Interface mutations in a minibinder against a rhodanese domain

A loop proline, flanked by a valine, a threonine and a glutamine, is the landmark of this site on a rhodanese domain-containing protein from Poales. The rest of the site is largely polar, with asparagines, arginines, lysines and a pair of acidic residues. A 94-residue minibinder is modelled against it through its third and fourth helices. All structures and binding outcomes here are predicted computationally, and none has been measured.

Target sequence: MASTATSSSDKEQALPTIDADQAHALLSSGHGYVDVRMQEDFDKGHSPGARNVPYYLSVTPQGKEKNPRFVEEVAALFGKDDVFIVGCNTGNRSRFATADLLNAGFKNARNLQGGYRSFLQSANQQPAQEP

Starting binder sequence: SKPKEIIERMGLSEEAEDLAKLIEKINKTKSEPERTMIIEDFSDYNPTENPTVHKVYYLIYLFAIKKINYEELVKELEKLLKEVKKEMKRLGLQ

Here is the predicted structure of the unmutated complex.
């Protein structure tokens, strides 16, 4: 039995997170990539085959406007058992997006640590994998 | 710094140092995409329910995408400070 009601045990659930090399491998195997950046960033460049489902629609003086259809739009692209990458620019926004998807039953969504930025760097700068 | 002083006067003493450092980091960054990432990451990592902090984040975002320059940012922060003080008086929080 857990001790008194603190939120610490709930926060210990591991967010499924991958690095850029793992993301390249998943894409090479035919798995999907959900790019949660705003459309303007997506249009400037994105991972091959990525689908854009923005987590935030805009930046306003009242805060970032969250996409109220985020989960529904992802559900239109992927099934609950599908493995897919969730990425933003640096990996912070996609942590929130991945958590929302897990809560909605997408148990194989994977957060890309370091985001699209690290994905680009890995593709250009990692010729060998030996320890 | 001037932005730190203004933000402190808004009643945001705990936030002011980090926000001033954020502005300085953006000011020293030449690439607009990198400037934008700095504020987007900060605000994603530091969510808030404080409407004044949201407005400060928005002003920093405008600065990052170069819609306003540093001098204009300071001016907009001063304008926001005046609005905060008027609202405090209207609510009787003087």
């Amino acid at each position: 039995m857990a001790s008194t009601a603190t939120s610490s045990s709930d926060k210990e659930q591991a967010l499924p997170t991958i690095d850029a090399d793992q993301a390249h491998a998943l894409l090479s195997s035919g798995h999907g990539y959900v790019d949660v950046r705003m459309q303007e960033d997506f249009d400037k460049g994105h991972s091959p085959g990525a689908r854009n489902v923005p987590y935030y629609l805009s930046v306003t003086p009242q805060g970032k406007e969250k996409n109220p259809r985020f989960v529904e739009e992802v559900a239109a692209l992927f099934g609950k058992d599908d493995v897919f990458i969730v990425g933003c620019n640096t990996g912070n926004r996609s942590r929130f997006a991945t958590a929302d998807l897990l809560n909605a039953g997408f148990k194989n969504a994977r957060n890309l640590q370091g985001g699209y930025r690290s994905f680009l760097q890995s593709a250009n700068q990692q010729p060998a994998q030996e320890p | 710094s001037k932005p730190k002083e203004i933000i402190e006067r808004m009643g945001l003493s705990e936030e002011a140092e980090d926000l001033a450092k954020l502005i300085e980091k953006i000011n020293k960054t030449k690439s607009e995409p990198e400037r934008t990432m700095i504020i987007e990451d900060f605000s994603d990592y530091n969510p808030t329910e404080n409407p004044t902090v949201h407005k400060v984040y928005y002003l920093i975002y405008l600065f990052a995408i170069k819609k306003i320059n540093y001098e204009e940012l300071v001016k907009e922060l001063e304008k926001l400070l005046k609005e905060v003080k008027k609202e405090m008086k209207r609510l009787g929080l003087q």

In the starting model, helix 3 faces target T90, R93 and R117, while helix 4 lies along target V59 to G63, the stretch containing the proline, P61. Each mutant is made from, and compared with, the incumbent, the best design so far. Residues belong to the binder unless marked as the target's.

(1) E40D shortens a helix 3 glutamate that forms a salt bridge with target R93 but lies near the like charge of target D41. The mutant is a poorer predicted binder. It has no reliable pose, so reduced reach toward the arginine in this background is only a possible explanation.

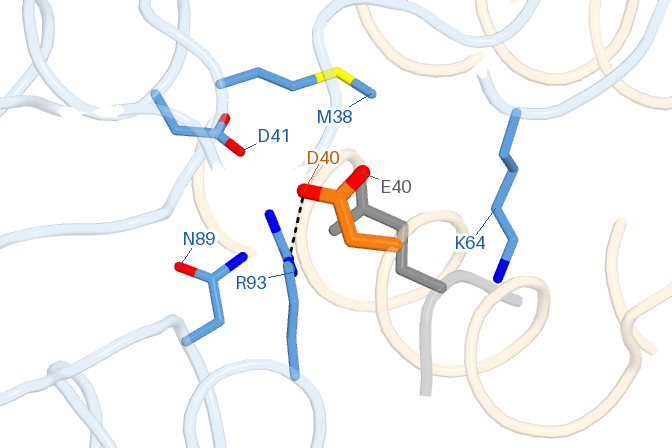
E40D near target M38, D41, K64, N89 and R93, with the old side chain gray, the new one orange and target residues blue. Here and below, any dashes link polar atoms that lie close in one sampled model; a bond that most other predictions lack is treated as absent in the text.

(2) D41Y + K55M replaces a helix 3 aspartate hydrogen-bonded to target T90 and a helix 4 lysine resting against target P61. The modelled interaction gets weaker, and the binder's placement becomes uncertain. A bulky ring may fit badly beside the threonine, but either mutation could be responsible.

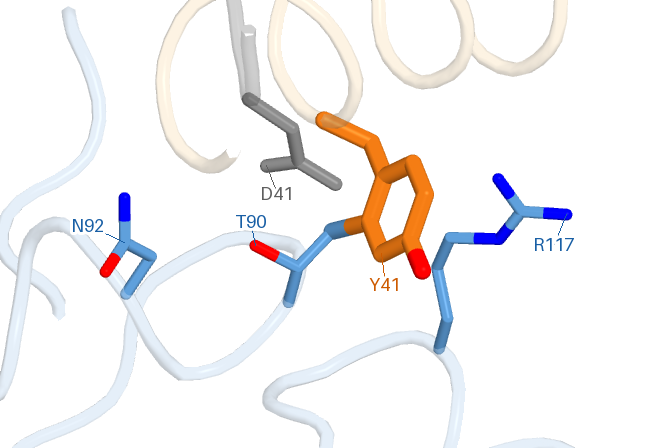
D41Y with target T90, N92 and R117.

(3) E40N + Y58F removes the charge that pairs with target R93 and the hydroxyl of a helix 4 tyrosine lying across target V59, T60 and P61. The result is a poorer predicted binder with no dependable geometry. The lost salt bridge and the lost hydroxyl are both plausible causes.

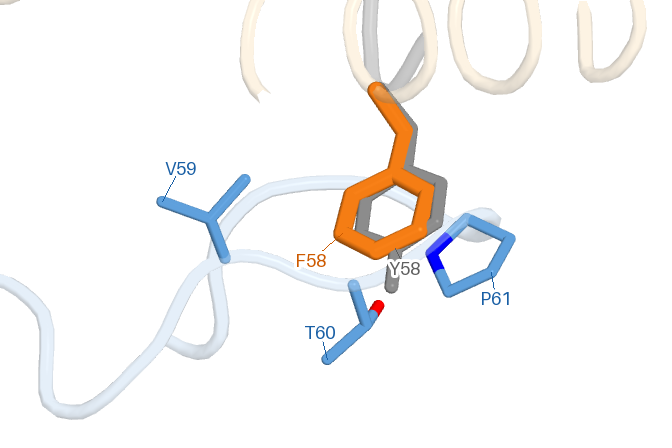
Y58F, laid onto the earlier design's pose, with target V59, T60 and P61.

(4) D44G + Y61W alters a helix 3 aspartate that bridges target K64 and R93, and a helix 4 tyrosine that touches target V59. The modelled interaction gets much weaker, leaving no credible pose. Glycine cannot form either salt bridge and tends to destabilize helices, while tryptophan may crowd the valine.

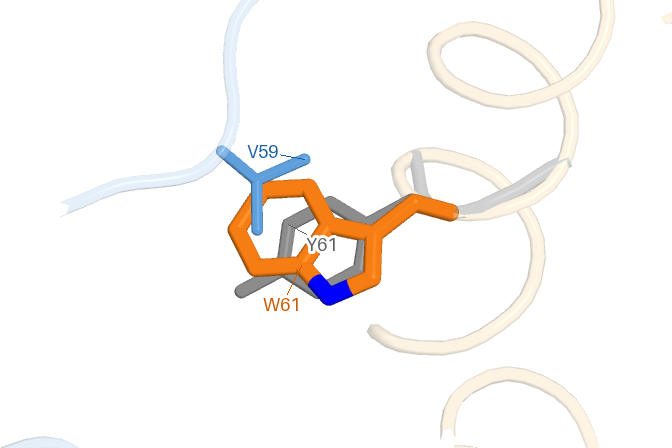
Y61W, superimposed on the earlier design's pose, beside target V59.

(5) Y45N puts a small amide in place of a helix 3 tyrosine that only grazes target R95. This mutant is a far better predicted binder and becomes the incumbent. N45 sits against target N92 and hydrogen-bonds to it, and binder D41 gains a hydrogen bond to the same residue. The shorter side chain probably lets this polar patch fit together more closely.

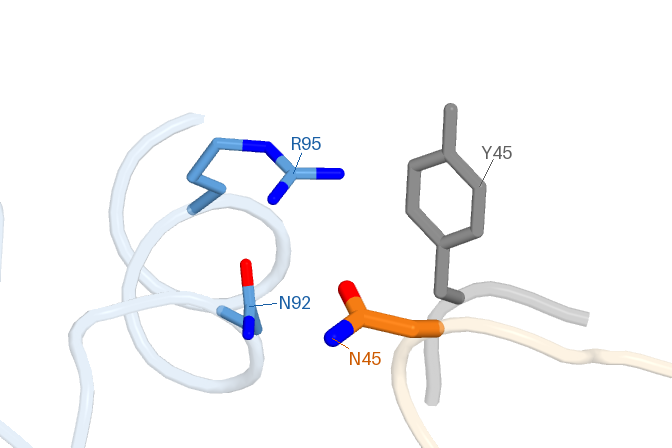
Y45N with target N92 and R95.

(6) E34D + Y58L shortens a helix 3 glutamate paired with target R117 and exchanges the ring on target V59, T60 and P61 for a branched aliphatic group. The modelled interaction gets far weaker, and the complex cannot be placed with confidence. Leucine may cover the loop less well, or aspartate may fall short of the arginine.

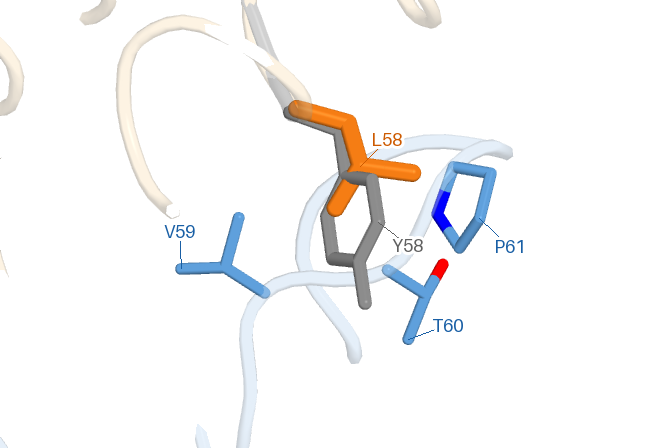
Y58L, laid onto the earlier design's pose, against target V59, T60 and P61.

(7) E32Y + E34Q neutralizes two helix 3 glutamates, which form salt bridges with target K44 and R117, respectively. The mutant is a much poorer predicted binder. No trustworthy pose emerges, but the loss suggests that at least one of these charges helps to orient the helix.

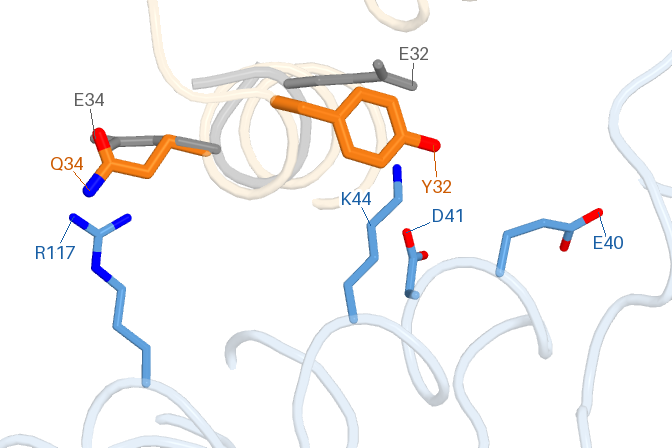
E32Y + E34Q, overlaid on the earlier design's pose, with target E40, D41, K44 and R117.

(8) E34K + N45H reverses the charge facing target R117 and replaces the asparagine bonded to target N92. A far poorer predicted binder results, with its docking unresolved. Lysine would be expected to repel the arginine, and histidine may not reproduce the amide's hydrogen bond; the two effects cannot be separated.

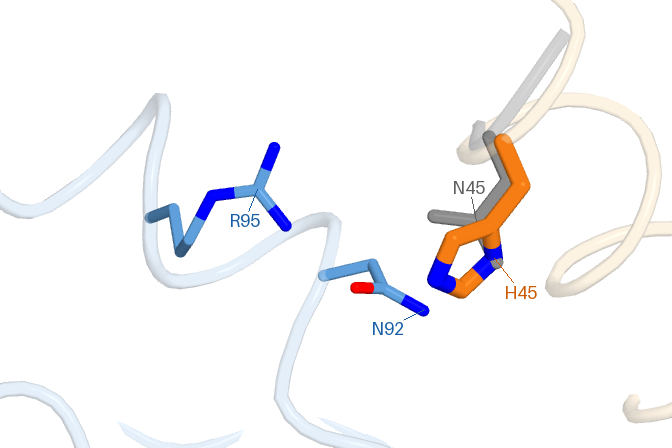
N45H, placed on the earlier design's pose, with target N92 and R95.

(9) T36H + I65K changes a helix 3 threonine that brushes target D41 and a helix 4 isoleucine with no persistent target contact. The modelled interaction gets stronger, and both mutations are carried forward. H36 leans on target E40 and hydrogen-bonds to target D41, while K65 forms a salt bridge with target E40 despite the nearby target K44. Engaging the acidic pair probably helps, although this mutant does not show which mutation matters.

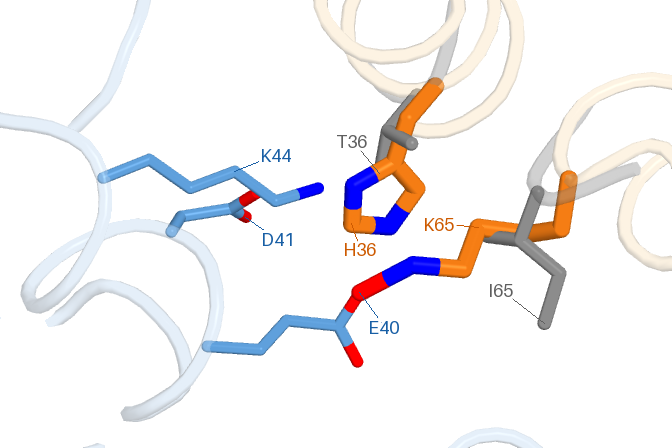
T36H + I65K with target E40, D41 and K44.

(10) H54L + K55P alters neighbors in helix 4, the histidine contacting target Q62 and G63 and the lysine contacting target P61. The mutant is a far poorer predicted binder. L54 keeps both partners, but P55 hardly reaches target P61, and M37 loses contact with target N89. Distortion of the helix by proline is a likely cause, though leucine may contribute.

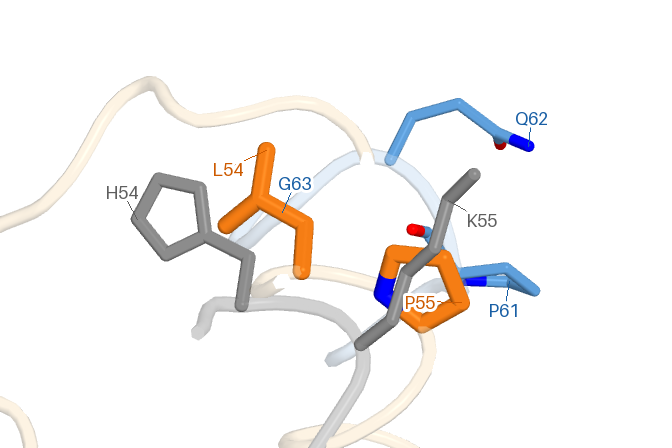
H54L + K55P with target P61, Q62 and G63.

(11) E32K + K55R reverses a charge that, in the incumbent, only skims target K44, and enlarges the basic residue on target P61. The modelled interaction gets weaker. R55 still meets the proline, whereas K32 has no lasting contact, and K65 no longer lies near target K44. These small shifts do not clearly explain the decline.

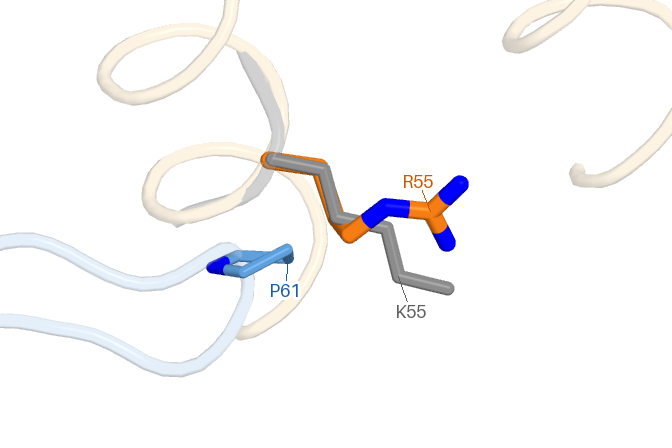
K55R beside target P61.

(12) M37T + D41V replaces a helix 3 methionine lying against target N89 and R117, along with the aspartate bonded to target T90. This is a poorer predicted binder. T37 hydrogen-bonds to target D41 and K44, V41 touches target N89 and T90, and H54 gains hydrogen bonds to the target loop's backbone. However, D44 loses its salt bridge with target K64, and the new contacts apparently fail to repay those given up.

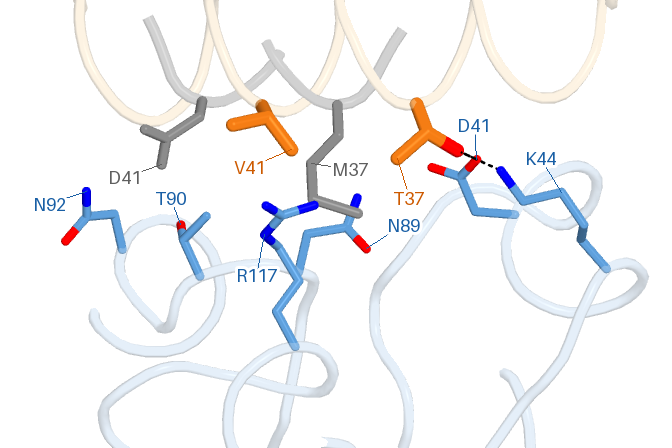
M37T + D41V with target D41, K44, N89, T90, N92 and R117.

(13) E32W + Y61S places a large ring at the position marginally touching target K44 and removes the ring on target V59. The modelled interaction gets weaker. W32 settles against target E40 and K44, but S61 makes no consistent contact. Uncovering the valine, or losing the acid at position 32, may outweigh the added packing.

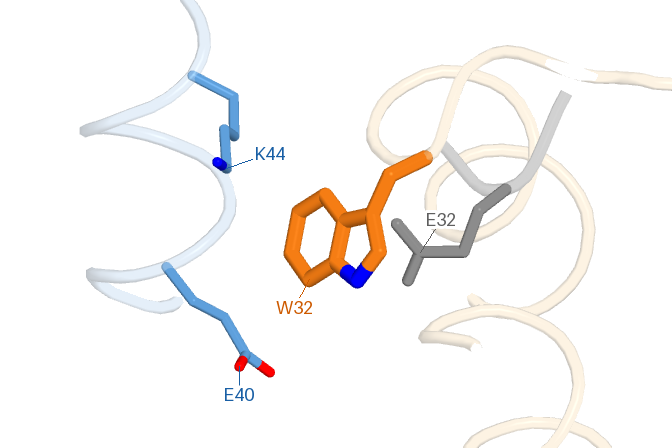
E32W with target E40 and K44.

(14) E40D is now made in the incumbent carrying N45, H36 and K65, where the glutamate bridges target K64 and R93. The modelled interaction is essentially unchanged, and the incumbent stays. D40 keeps only the bridge to target R93 and lies near the like-charged target D41. The contrast with mutant 1 suggests that this mutation's effect depends on its surroundings.

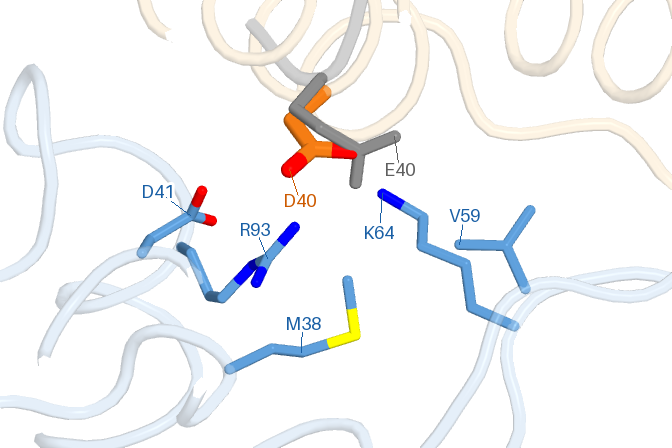
E40D with target M38, D41, V59, K64 and R93.

(15) H36T + E40D restores threonine where histidine contacts target E40 and D41, and shortens the glutamate bridging target K64 and R93. The mutant is a better predicted binder and takes over as incumbent. T36 scarcely touches target D41, D40 pairs with target R93, and K65 gains a salt bridge with target D41. Since E40D alone made little difference, the return to threonine appears to help alongside D40, perhaps by freeing target D41 for the lysine.

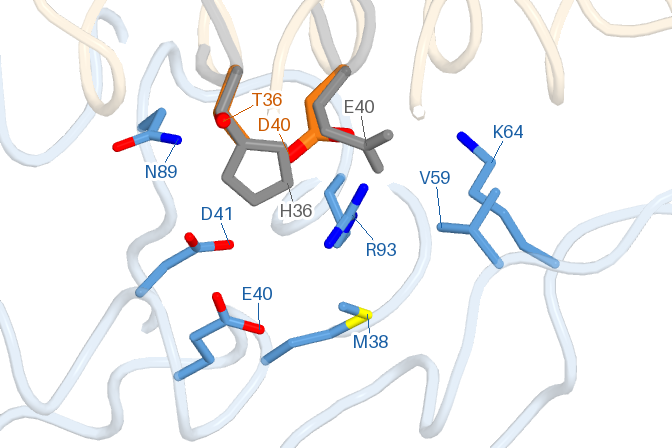
H36T + E40D with target M38, E40, D41, V59, K64, N89 and R93.

(16) Y58A truncates the tyrosine spanning target V59, T60 and P61. The modelled interaction gets far weaker. A58 touches only target G63, and the contacts of helix 3 rearrange: D40 and D44 find new partners, but D41 loses its hydrogen bonds to target T90 and N92, and S43 its bond to target K64. This single mutation suggests that the tyrosine both covers the loop and holds the wider interface in register.

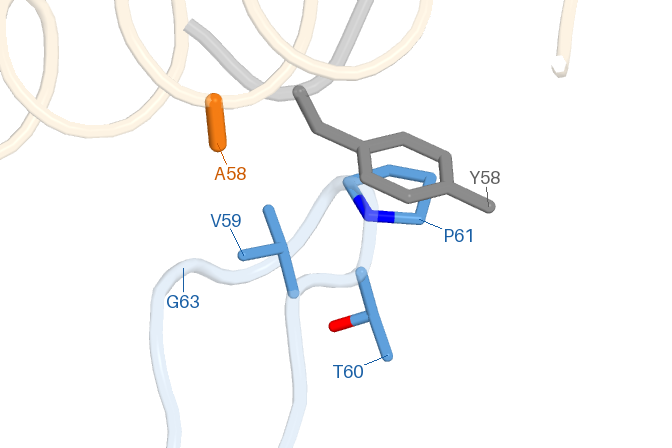
Y58A with target V59, T60, P61 and G63.

(17) E32Q + Y58I neutralizes a glutamate that now pairs with target K44, close to target D41, and replaces the tyrosine on target V59, T60 and P61. The outcome is a much poorer predicted binder without a convincing pose. As with leucine and alanine, an aliphatic group may be no substitute for the ring, although the lost charge could add to the effect.

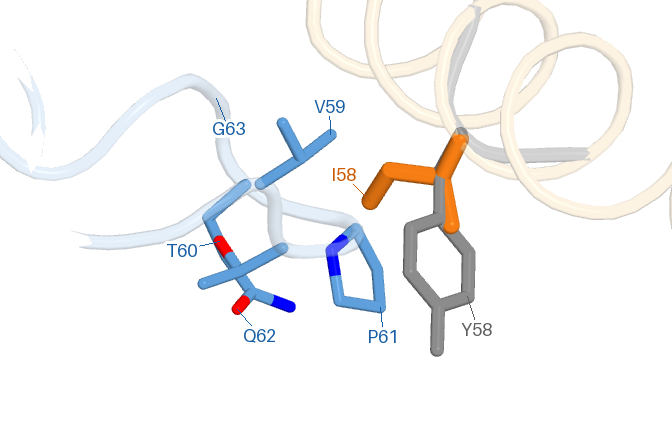
Y58I, laid onto the earlier design's pose, with target V59 through G63.

(18) E32S + H54F removes the acid paired with target K44 and makes the ring on target Q62 and G63 nonpolar. The modelled interaction gets weaker. S32 makes only glancing contact with target K44, while F54 extends onto target V59 and P61. Contacts shift along helix 3, where D41 loses its hydrogen bonds to target T90 and N92. The polar losses plausibly exceed the gain in packing.

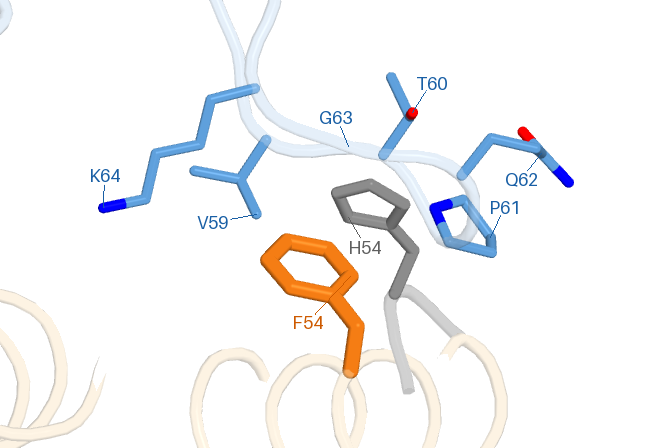
H54F with target V59 through K64.

(19) K65Y replaces the lysine that bridges target E40 and D41 near target K44. The mutant is a poorer predicted binder. Y65 hydrogen-bonds to target D41, and binder D40 gains a bond to target N89, but both of the lysine's salt bridges are gone. A positive charge seems to suit the acidic pair better than a neutral donor does.

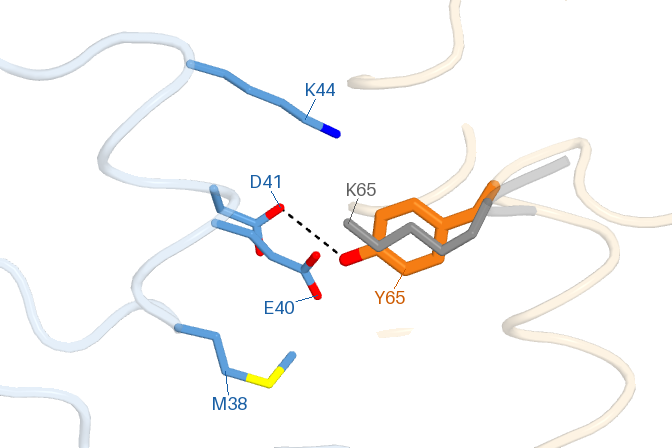
K65Y with target M38, E40, D41 and K44.

The best design overall is mutant 15, which differs from the start by E40D + Y45N + I65K and is a far better predicted binder, with a confidently modelled interface.

Final binder sequence: SKPKEIIERMGLSEEAEDLAKLIEKINKTKSEPERTMIIDDFSDNNPTENPTVHKVYYLIYLFAKKKINYEELVKELEKLLKEVKKEMKRLGLQ

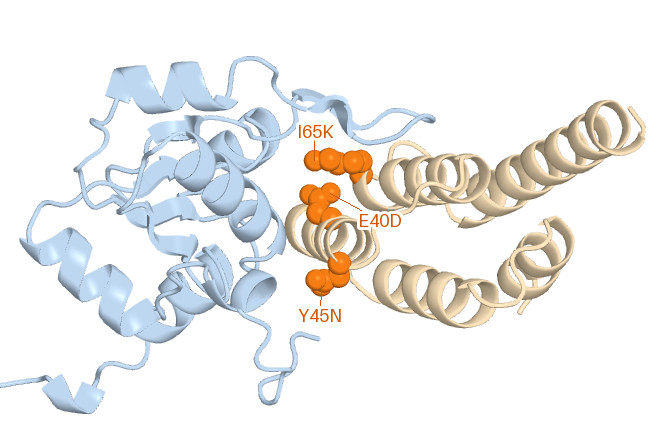
The whole final complex, with the target pale blue, the binder pale orange and the side chains that differ from the start as orange spheres.

The predictions favor three features most clearly, each supported by a single mutation: a tyrosine at position 58 across target V59 to P61, a small amide at position 45 bonded to target N92, and a lysine at position 65 facing target E40 and D41. Around these, the preferred model has D41 bonded to target T90 and N92, S43 bonded to target K64, D44 bridging target K64 and R93, and E32 paired with target K44. An acid at position 40 meets target R93, with aspartate faring best alongside T36 and K65. M37, H54, K55 and Y61 supply packing, although they are mutated only in combinations.

The predictions disfavor small or aliphatic residues at position 58 and, less directly, glycine or proline in the contact helices and removal of the helix 3 acids. E34 is best left alone too: it makes no steady contact in the final model, but every mutant that alters it fares much worse. Extra hydrophobic contact is not favored when it comes at the expense of the polar network around target T90, N92 and K64.